# An antibody Fv against the Arcanobacterium DUF7455 protein

The surface covered by this binder combined a helical face rich in histidine and lysine, a loop carrying aspartate, alanine and cysteine, and a hydrophobic patch on and beside a strand. It belonged to a DUF7455 domain-containing protein from Arcanobacterium, of which the sequence here may be a single domain. All structures and effects on binding were computed, and none was measured.

Target sequence: MNEKHEEFLESSNQDTYKLTTLDRCDACGAQAYVRAQMPFGVLLFCAHHAKKYQEKISQLATSVLDETYRIQA

Starting Fv: VH: EVQLVQSGAEVKKPGESLRISCKGSGYTFTIRQIEWVRQMPGKGLEWMGDILPGYGLSTYSPSFQGHVTISADKSISTAYLQWSSLKASDTAMYYCARDASPDNFAFDYWGQGTLVTVSS VL: DIVMTQTPLSLPVTPGEPASISCKSSQSLLDDFSNLDALTWYLQKPGQSPQLLIYWASNRASGVPDRFSGSGSGTDFTLKISRVEAEDVGVYYCQNQLDFVDTFGQGTKLEIK

Here is the predicted structure of the unmutated complex.
Amino acid sequence: MNEKHEEFLESSNQDTYKLTTLDRCDACGAQAYVRAQMPFGVLLFCAHHAKKYQEKISQLATSVLDETYRIQA
Amino acid sequence: EVQLVQSGAEVKKPGESLRISCKGSGYTFTIRQIEWVRQMPGKGLEWMGDILPGYGLSTYSPSFQGHVTISADKSISTAYLQWSSLKASDTAMYYCARDASPDNFAFDYWGQGTLVTVSS
Amino acid sequence: DIVMTQTPLSLPVTPGEPASISCKSSQSLLDDFSNLDALTWYLQKPGQSPQLLIYWASNRASGVPDRFSGSGSGTDFTLKISRVEAEDVGVYYCQNQLDFVDTFGQGTKLEIK
């Protein structure tokens, strides 16, 4: 559980993000922007691998936190 | 240091099953994808699919979906490519490779190849 | 699936001369997240496994000589060898790594003439 992100943290322009630079993609080690609760545990994904595995995530995950909207092109 | 060592050449008949292996060493096996690539005699490279060994998450090329199974045993740092029923057209060189994550997805280390010959 | 098309398929060169290989993709390879083109080049020397040359369209892999360079963006990519050496003989492949089907081009066989 990521309690730091659920506390009443003050943000200047939005609610605080739940995923930080400390959250790393389980497929490649890049910064994670997706957290998927799977039957066998929590997996974290960067945007690339979240897209790659999105069918498996949608089939297996009981919940998904998707913060990929944060990524600046 | 980083090495991918593949199982030896195979001579099989159509209809037989086969599993070939790719053992990774010199890095943390579970956090890098293993890729499988076919090269038919005298032909180019064909991507077959990959696996994230720590979680068994695999992806297949549409050309190979349903024809091969990609799996891994993380306890021995080994990925597998498997056929339940070989065809003569499966005669080829098969390579495993590792991707270069997190910096990019290029295949930075390759196994030596496993030659599979399927003939009556 | 993204189709990768290489030209030429056969490239005879004289040692010391430049060489240029084109790779075209059926869709843009620009990765919106990294803002880089997901195009990779490999060399397979005779009797050997493929080896990585260029990643992200233009970055040389470790140990690759400066005479190799990659360029291009979107759908059009080029691998250049400024001065071909005998050891550069082999088949060159481009590869798409943007979508989840990591397709290769057909290969370009570079030969000494």

Residues are numbered sequentially along each chain, not by an antibody numbering scheme. Binder residues are marked heavy or light. Each trial placed a mutation on the running best and was compared with it.

## Trial 1: heavy D50Q

Heavy D50, in CDR-H2, formed a salt bridge with target K52. With glutamine in its place, the binder was predicted to bind much more loosely. The complex could not be modelled reliably, so there were no new contacts to inspect. Glutamine can hydrogen bond but has no charge, which suggested that the lysine needed an acidic partner here. The starting design remained the running best.

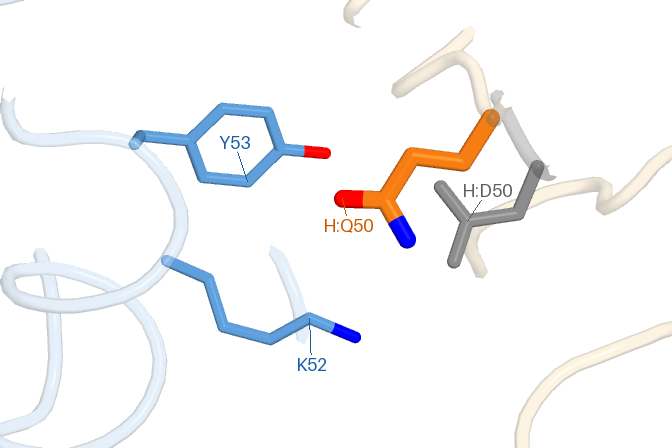
Heavy D50Q with target K52 and Y53, showing the old side chain in gray, the new one in orange and target residues in blue. These views use one predicted model apiece and draw its polar contacts as dashes; only those that persist from model to model count as bonds in the text.

## Trial 2: heavy L52N

Heavy L52, also in CDR-H2, lay against target loop residues D26 and A27. As a result of L52N, predicted affinity fell sharply, and the binder's placement became uncertain. Asparagine is close to leucine in size but polar, so the position probably depended on a nonpolar surface. Leucine was kept.

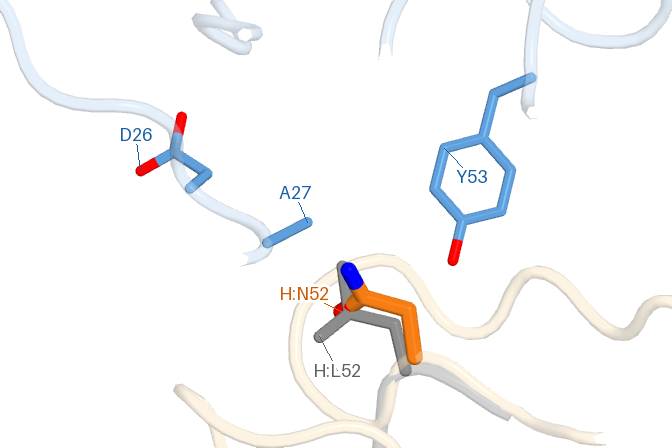
Heavy L52N, laid onto the earlier design's pose, with target D26, A27 and Y53.

## Trial 3: heavy I31N

Heavy I31, in CDR-H1, only grazed target D26, A27 and C28. Introducing I31N increased predicted affinity. The backbone of heavy N31 hydrogen bonded to that of target C28, and packing appeared between heavy Q33 and target A27, heavy L52 and target F45, and heavy A100 and target C28. Since the new bond used main-chain atoms, asparagine probably helped indirectly, by letting CDR-H1 settle against the target loop. This design became the running best.

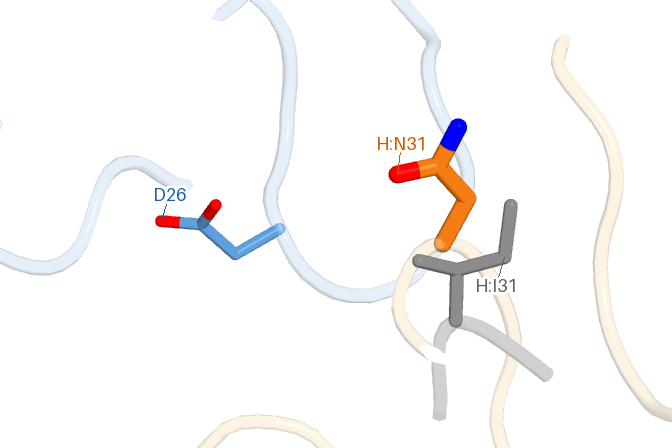
Heavy I31N with target D26.

## Trial 4: heavy F105D

Heavy F105, in CDR-H3, rested against target H48 and H49 on the helical face. The F105D variant was predicted to bind far more loosely than the running best and gave no trustworthy binding geometry. Aspartate removed the broad ring that had covered the histidines, and may also have put a charge where it was poorly solvated. The mutation was dropped.

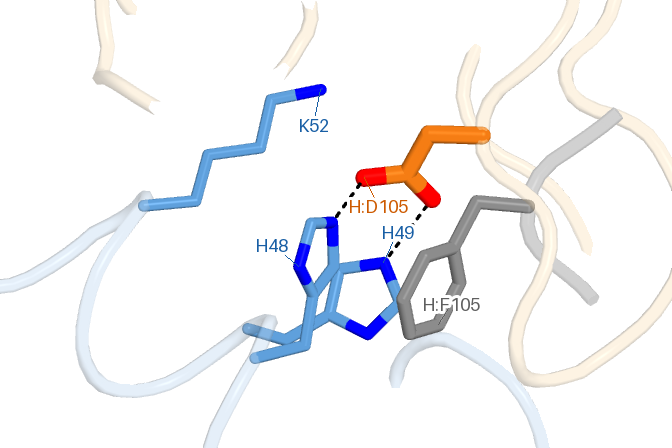
Heavy F105D with target H48, H49 and K52.

## Trial 5: light F33D

Light F33, in CDR-L1, made contact with target A47, I71 and Q72. With F33D, computed affinity decreased. The aspartate formed a salt bridge with target K51, but the phenylalanine's packing was gone, as were the contacts of heavy L52 with target F45 and heavy A100 with target C28. The ion pair apparently could not repay the lost nonpolar contact, and phenylalanine stayed.

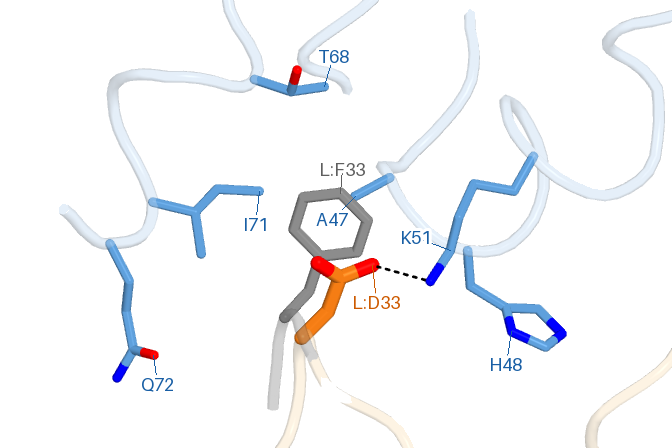
Light F33D with target A47, H48, K51, T68, I71 and Q72.

## Trial 6: heavy F105S

This trial replaced heavy F105, the ring against target H48 and H49, with serine. The mutation lowered predicted affinity, though less severely than aspartate had. Serine kept only a faint contact with target H48. Together, the two variants suggested that losing the ring was costly in itself and that a negative charge added to the cost. The running best was unchanged.

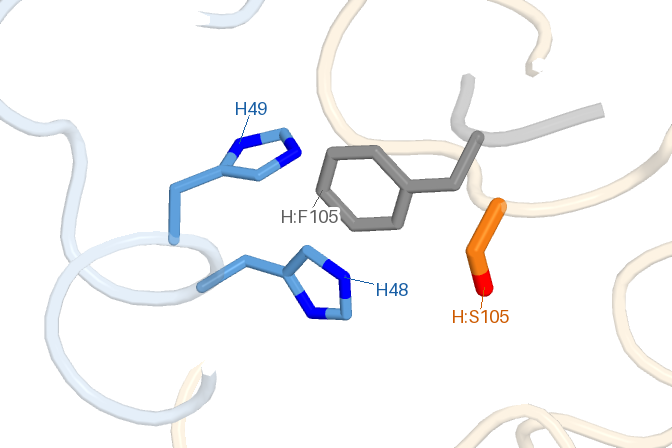
Heavy F105S with target H48 and H49.

## Trial 7: heavy P102I

Heavy P102, in CDR-H3, sat against target G29 and A30. The P102I variant was predicted to bind more loosely. Isoleucine kept both contacts and added a main-chain hydrogen bond with target C28, but heavy L52 lost target F45 and heavy A100 lost target C28. Proline restricts the backbone, and may have held CDR-H3 in a shape worth more than the added bond. It was retained.

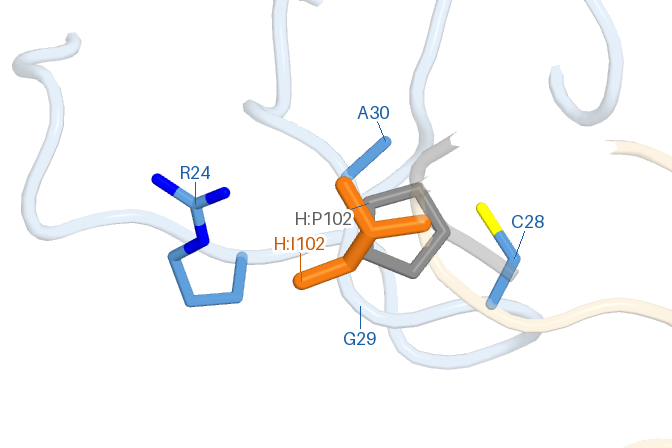
Heavy P102I with target R24, C28, G29 and A30.

## Trial 8: light D32T

Light D32, in CDR-L1, had no consistent contact with the target. After D32T, predicted affinity held at about the same level. Threonine merely brushed target Q72, consistent with a peripheral position where neither side chain contributed much. The mutation was not carried forward.

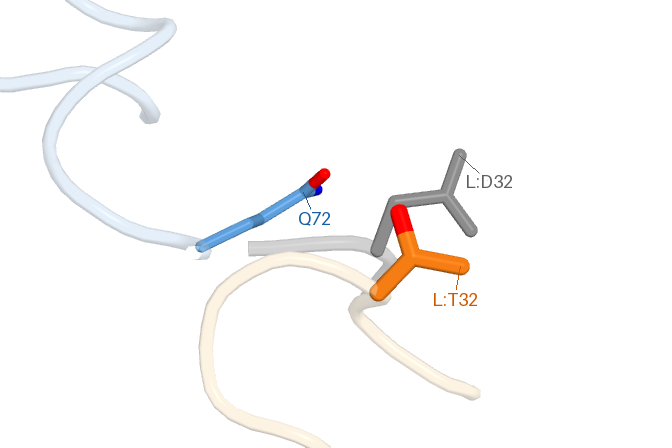
Light D32T with target Q72.

## Trial 9: heavy L52R

In the running best, heavy L52 nestled against target A27 and F45. Introducing arginine greatly decreased predicted affinity and left the binding mode unresolved. Arginine is long and charged, a poor match for a methyl group and an aromatic ring. As with asparagine, the likely problem was a polar group in a spot suited to a compact hydrophobe. Leucine stayed.

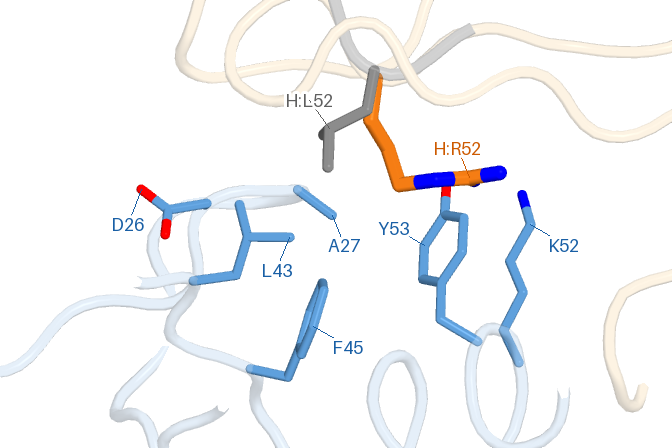
Heavy L52R, laid onto the earlier design's pose, with target D26, A27, L43, F45, K52 and Y53.

## Trial 10: heavy R32F

Heavy R32, in CDR-H1, leaned on target C28. With R32F, the binder was expected to bind more loosely. Phenylalanine made only slight contact with target A27. Heavy E35 and D99 gained salt bridges to target K52, and heavy P102 reached target H48, but heavy Q33, L52 and A100 lost their packing with target A27, F45 and C28, respectively. The binder seemed to shift toward the helix at the loop's expense, and the mutation was set aside.

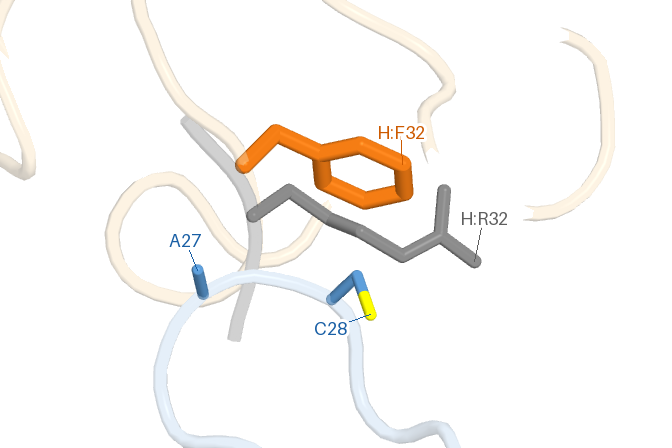
Heavy R32F with target A27 and C28.

## Trial 11: heavy S101D

Heavy S101, in CDR-H3, was in marginal contact with target C28. As a result of S101D, modelled affinity decreased. Aspartate found no lasting partner, and the contacts of heavy L52 with target F45 and heavy A100 with target C28 disappeared. An unpaired charge may have unsettled this part of CDR-H3, though the contacts did not establish the cause. Serine was kept.

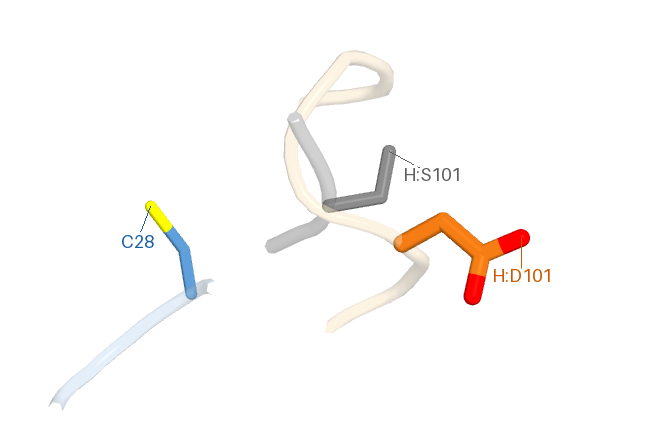
Heavy S101D with target C28.

## Trial 12: light D102Y

Light D102, in CDR-L3, did not engage the target in any sustained way. Introducing D102Y raised predicted affinity. The tyrosine hydrogen bonded to target K52, heavy E35 gained a salt bridge to that lysine, and heavy S101 and P102 closed against target H48. Heavy Q33, L52 and A100 gave up their packing with target A27, F45 and C28.

Much of this exchange had also accompanied heavy R32F, so the likely advantage was the tyrosine itself, long enough to reach a lysine that aspartate had missed. The new running best carried heavy I31N and light D102Y.

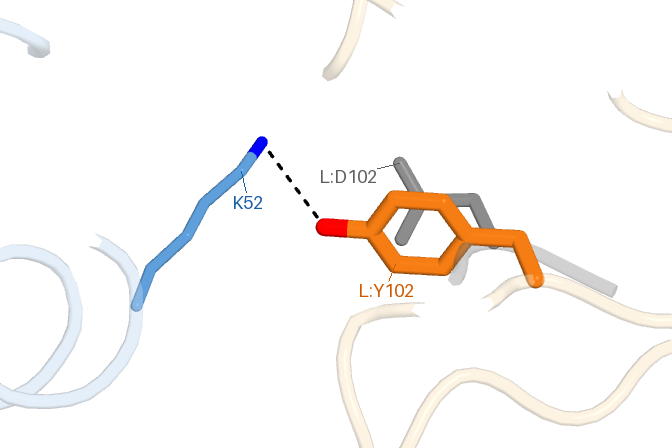
Light D102Y with target K52.

## Trial 13: light F100H

Light F100, in CDR-L3, spanned target H48, K51 and K52. The F100H variant was predicted to bind much more loosely. Histidine kept only the contact with target K52, while light F33 gained packing with target Q72 and light Y102 with target K52. Although aromatic, histidine is smaller and more polar, and probably made a poorer cover for the target's histidine ring and the hydrocarbon stems of its lysines. The mutation was dropped.

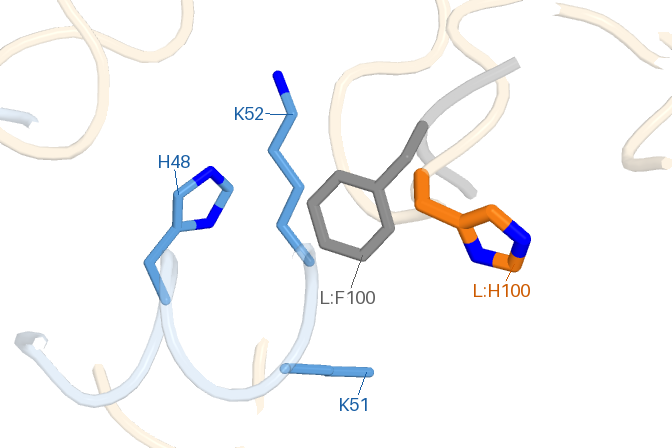
Light F100H with target H48, K51 and K52.

## Trial 14: heavy D50E

Heavy D50, still salt-bridged to target K52, was changed to glutamate. With this mutation, predicted affinity increased. Heavy E50 preserved the salt bridge and added a hydrogen bond to target Y53. The extra methylene apparently let the carboxylate serve both residues. Glutamine, of similar length, had fared far worse than aspartate, so reach seemed useful only together with charge. D50E joined the running best.

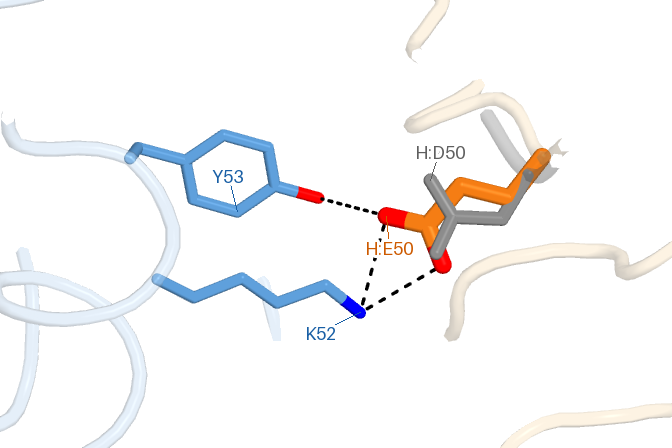
Heavy D50E with target K52 and Y53.

## Trial 15: light F100I

Light F100, lying across target H48, K51 and K52, was replaced by isoleucine. Introducing F100I decreased predicted affinity. Like histidine, isoleucine held on to target K52 alone. Light Y102 gained packing with that lysine, but heavy N31 lost its backbone bond to target C28. Neither a smaller ring nor a branched hydrophobe had matched phenylalanine, suggesting that the site needed a surface both broad and nonpolar. Phenylalanine was retained.

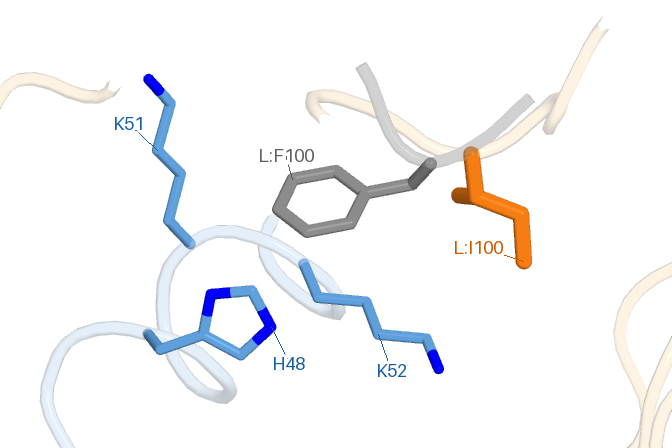
Light F100I with target H48, K51 and K52.

## Trial 16: heavy Y55L

Heavy Y55, in CDR-H2, hydrogen bonded to target D26 and lay against target D26, F40 and L43. With Y55L, the binder was predicted to bind far more loosely. Leucine touched only target L43. Tyrosine appeared to suit this mixed surface by offering a ring to the hydrophobic patch and a hydroxyl to the aspartate, though the trial could not separate those roles. The running best stood.

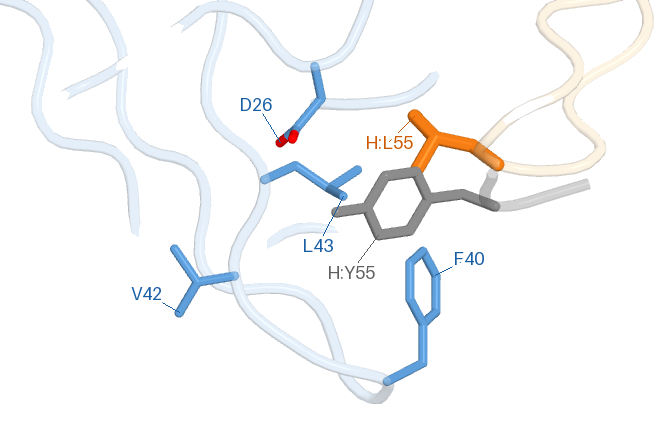
Heavy Y55L with target D26, F40, V42 and L43.

## Trial 17: heavy Q33S

Heavy Q33, in CDR-H1, hydrogen bonded to target H49 and K52 and to the backbone of target A27. As a result of Q33S, predicted affinity dropped steeply. Serine only skimmed target A27, K52 and Y53. Heavy R32 gained a hydrogen bond to the backbone of target C28, but heavy Y55 lost its bond to target D26 and light F33 lost target I71. Serine was probably too short to link the target's loop and helix as glutamine had, and it was not adopted.

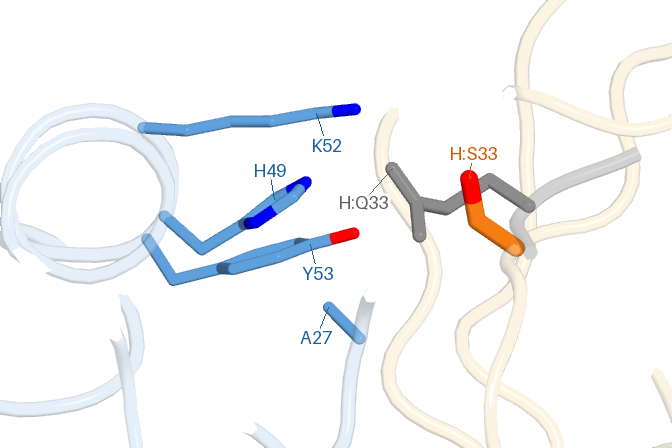
Heavy Q33S with target A27, H49, K52 and Y53.

## The final design

The best design overall came from trial 14 and combined heavy I31N/D50E with light D102Y. It was predicted to bind far more tightly than the starting Fv, although confidence in its modelled interface was only moderate.

Final Fv: VH: EVQLVQSGAEVKKPGESLRISCKGSGYTFTNRQIEWVRQMPGKGLEWMGEILPGYGLSTYSPSFQGHVTISADKSISTAYLQWSSLKASDTAMYYCARDASPDNFAFDYWGQGTLVTVSS VL: DIVMTQTPLSLPVTPGEPASISCKSSQSLLDDFSNLDALTWYLQKPGQSPQLLIYWASNRASGVPDRFSGSGSGTDFTLKISRVEAEDVGVYYCQNQLDFVYTFGQGTKLEIK

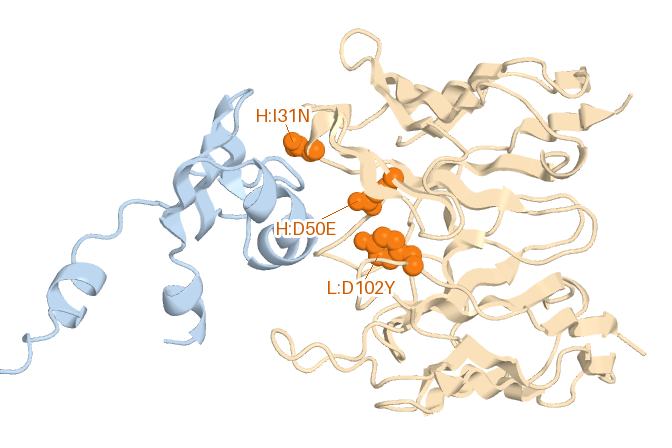
The final complex, with the target in pale blue, the binder in pale orange and the side chains that differ from the start as orange spheres.

## What the predictions favor against this target

The polar center of the site was target K52, met in the final model by heavy E50, D99 and Q33 and light Y102. The predictions favored an acid at heavy 50, preferably glutamate, which also reached target Y53. They favored tyrosine's reach at light 102 and glutamine's long amide at heavy 33.

Around that center, they favored broad aromatic side chains: heavy F105 at target H48, light F100 across target H48, K51 and K52, light F33 at target I71, and heavy Y55 over target D26, F40 and L43. Along the target loop, they preferred nonpolar leucine at heavy 52, asparagine at heavy 31, arginine at heavy 32 and proline at heavy 102. Light 32 accepted aspartate or threonine about equally.

The predictions argued against neutralizing heavy 50, shortening heavy 33, making heavy 52 polar, adding an acid at heavy 101, or trading the contacting aromatics for smaller or charged residues. A new salt bridge or hydrogen bond did not by itself improve predicted binding, and the favored mutations were those that added a polar contact at a lightly engaged position or extended an existing interaction while preserving its chemistry.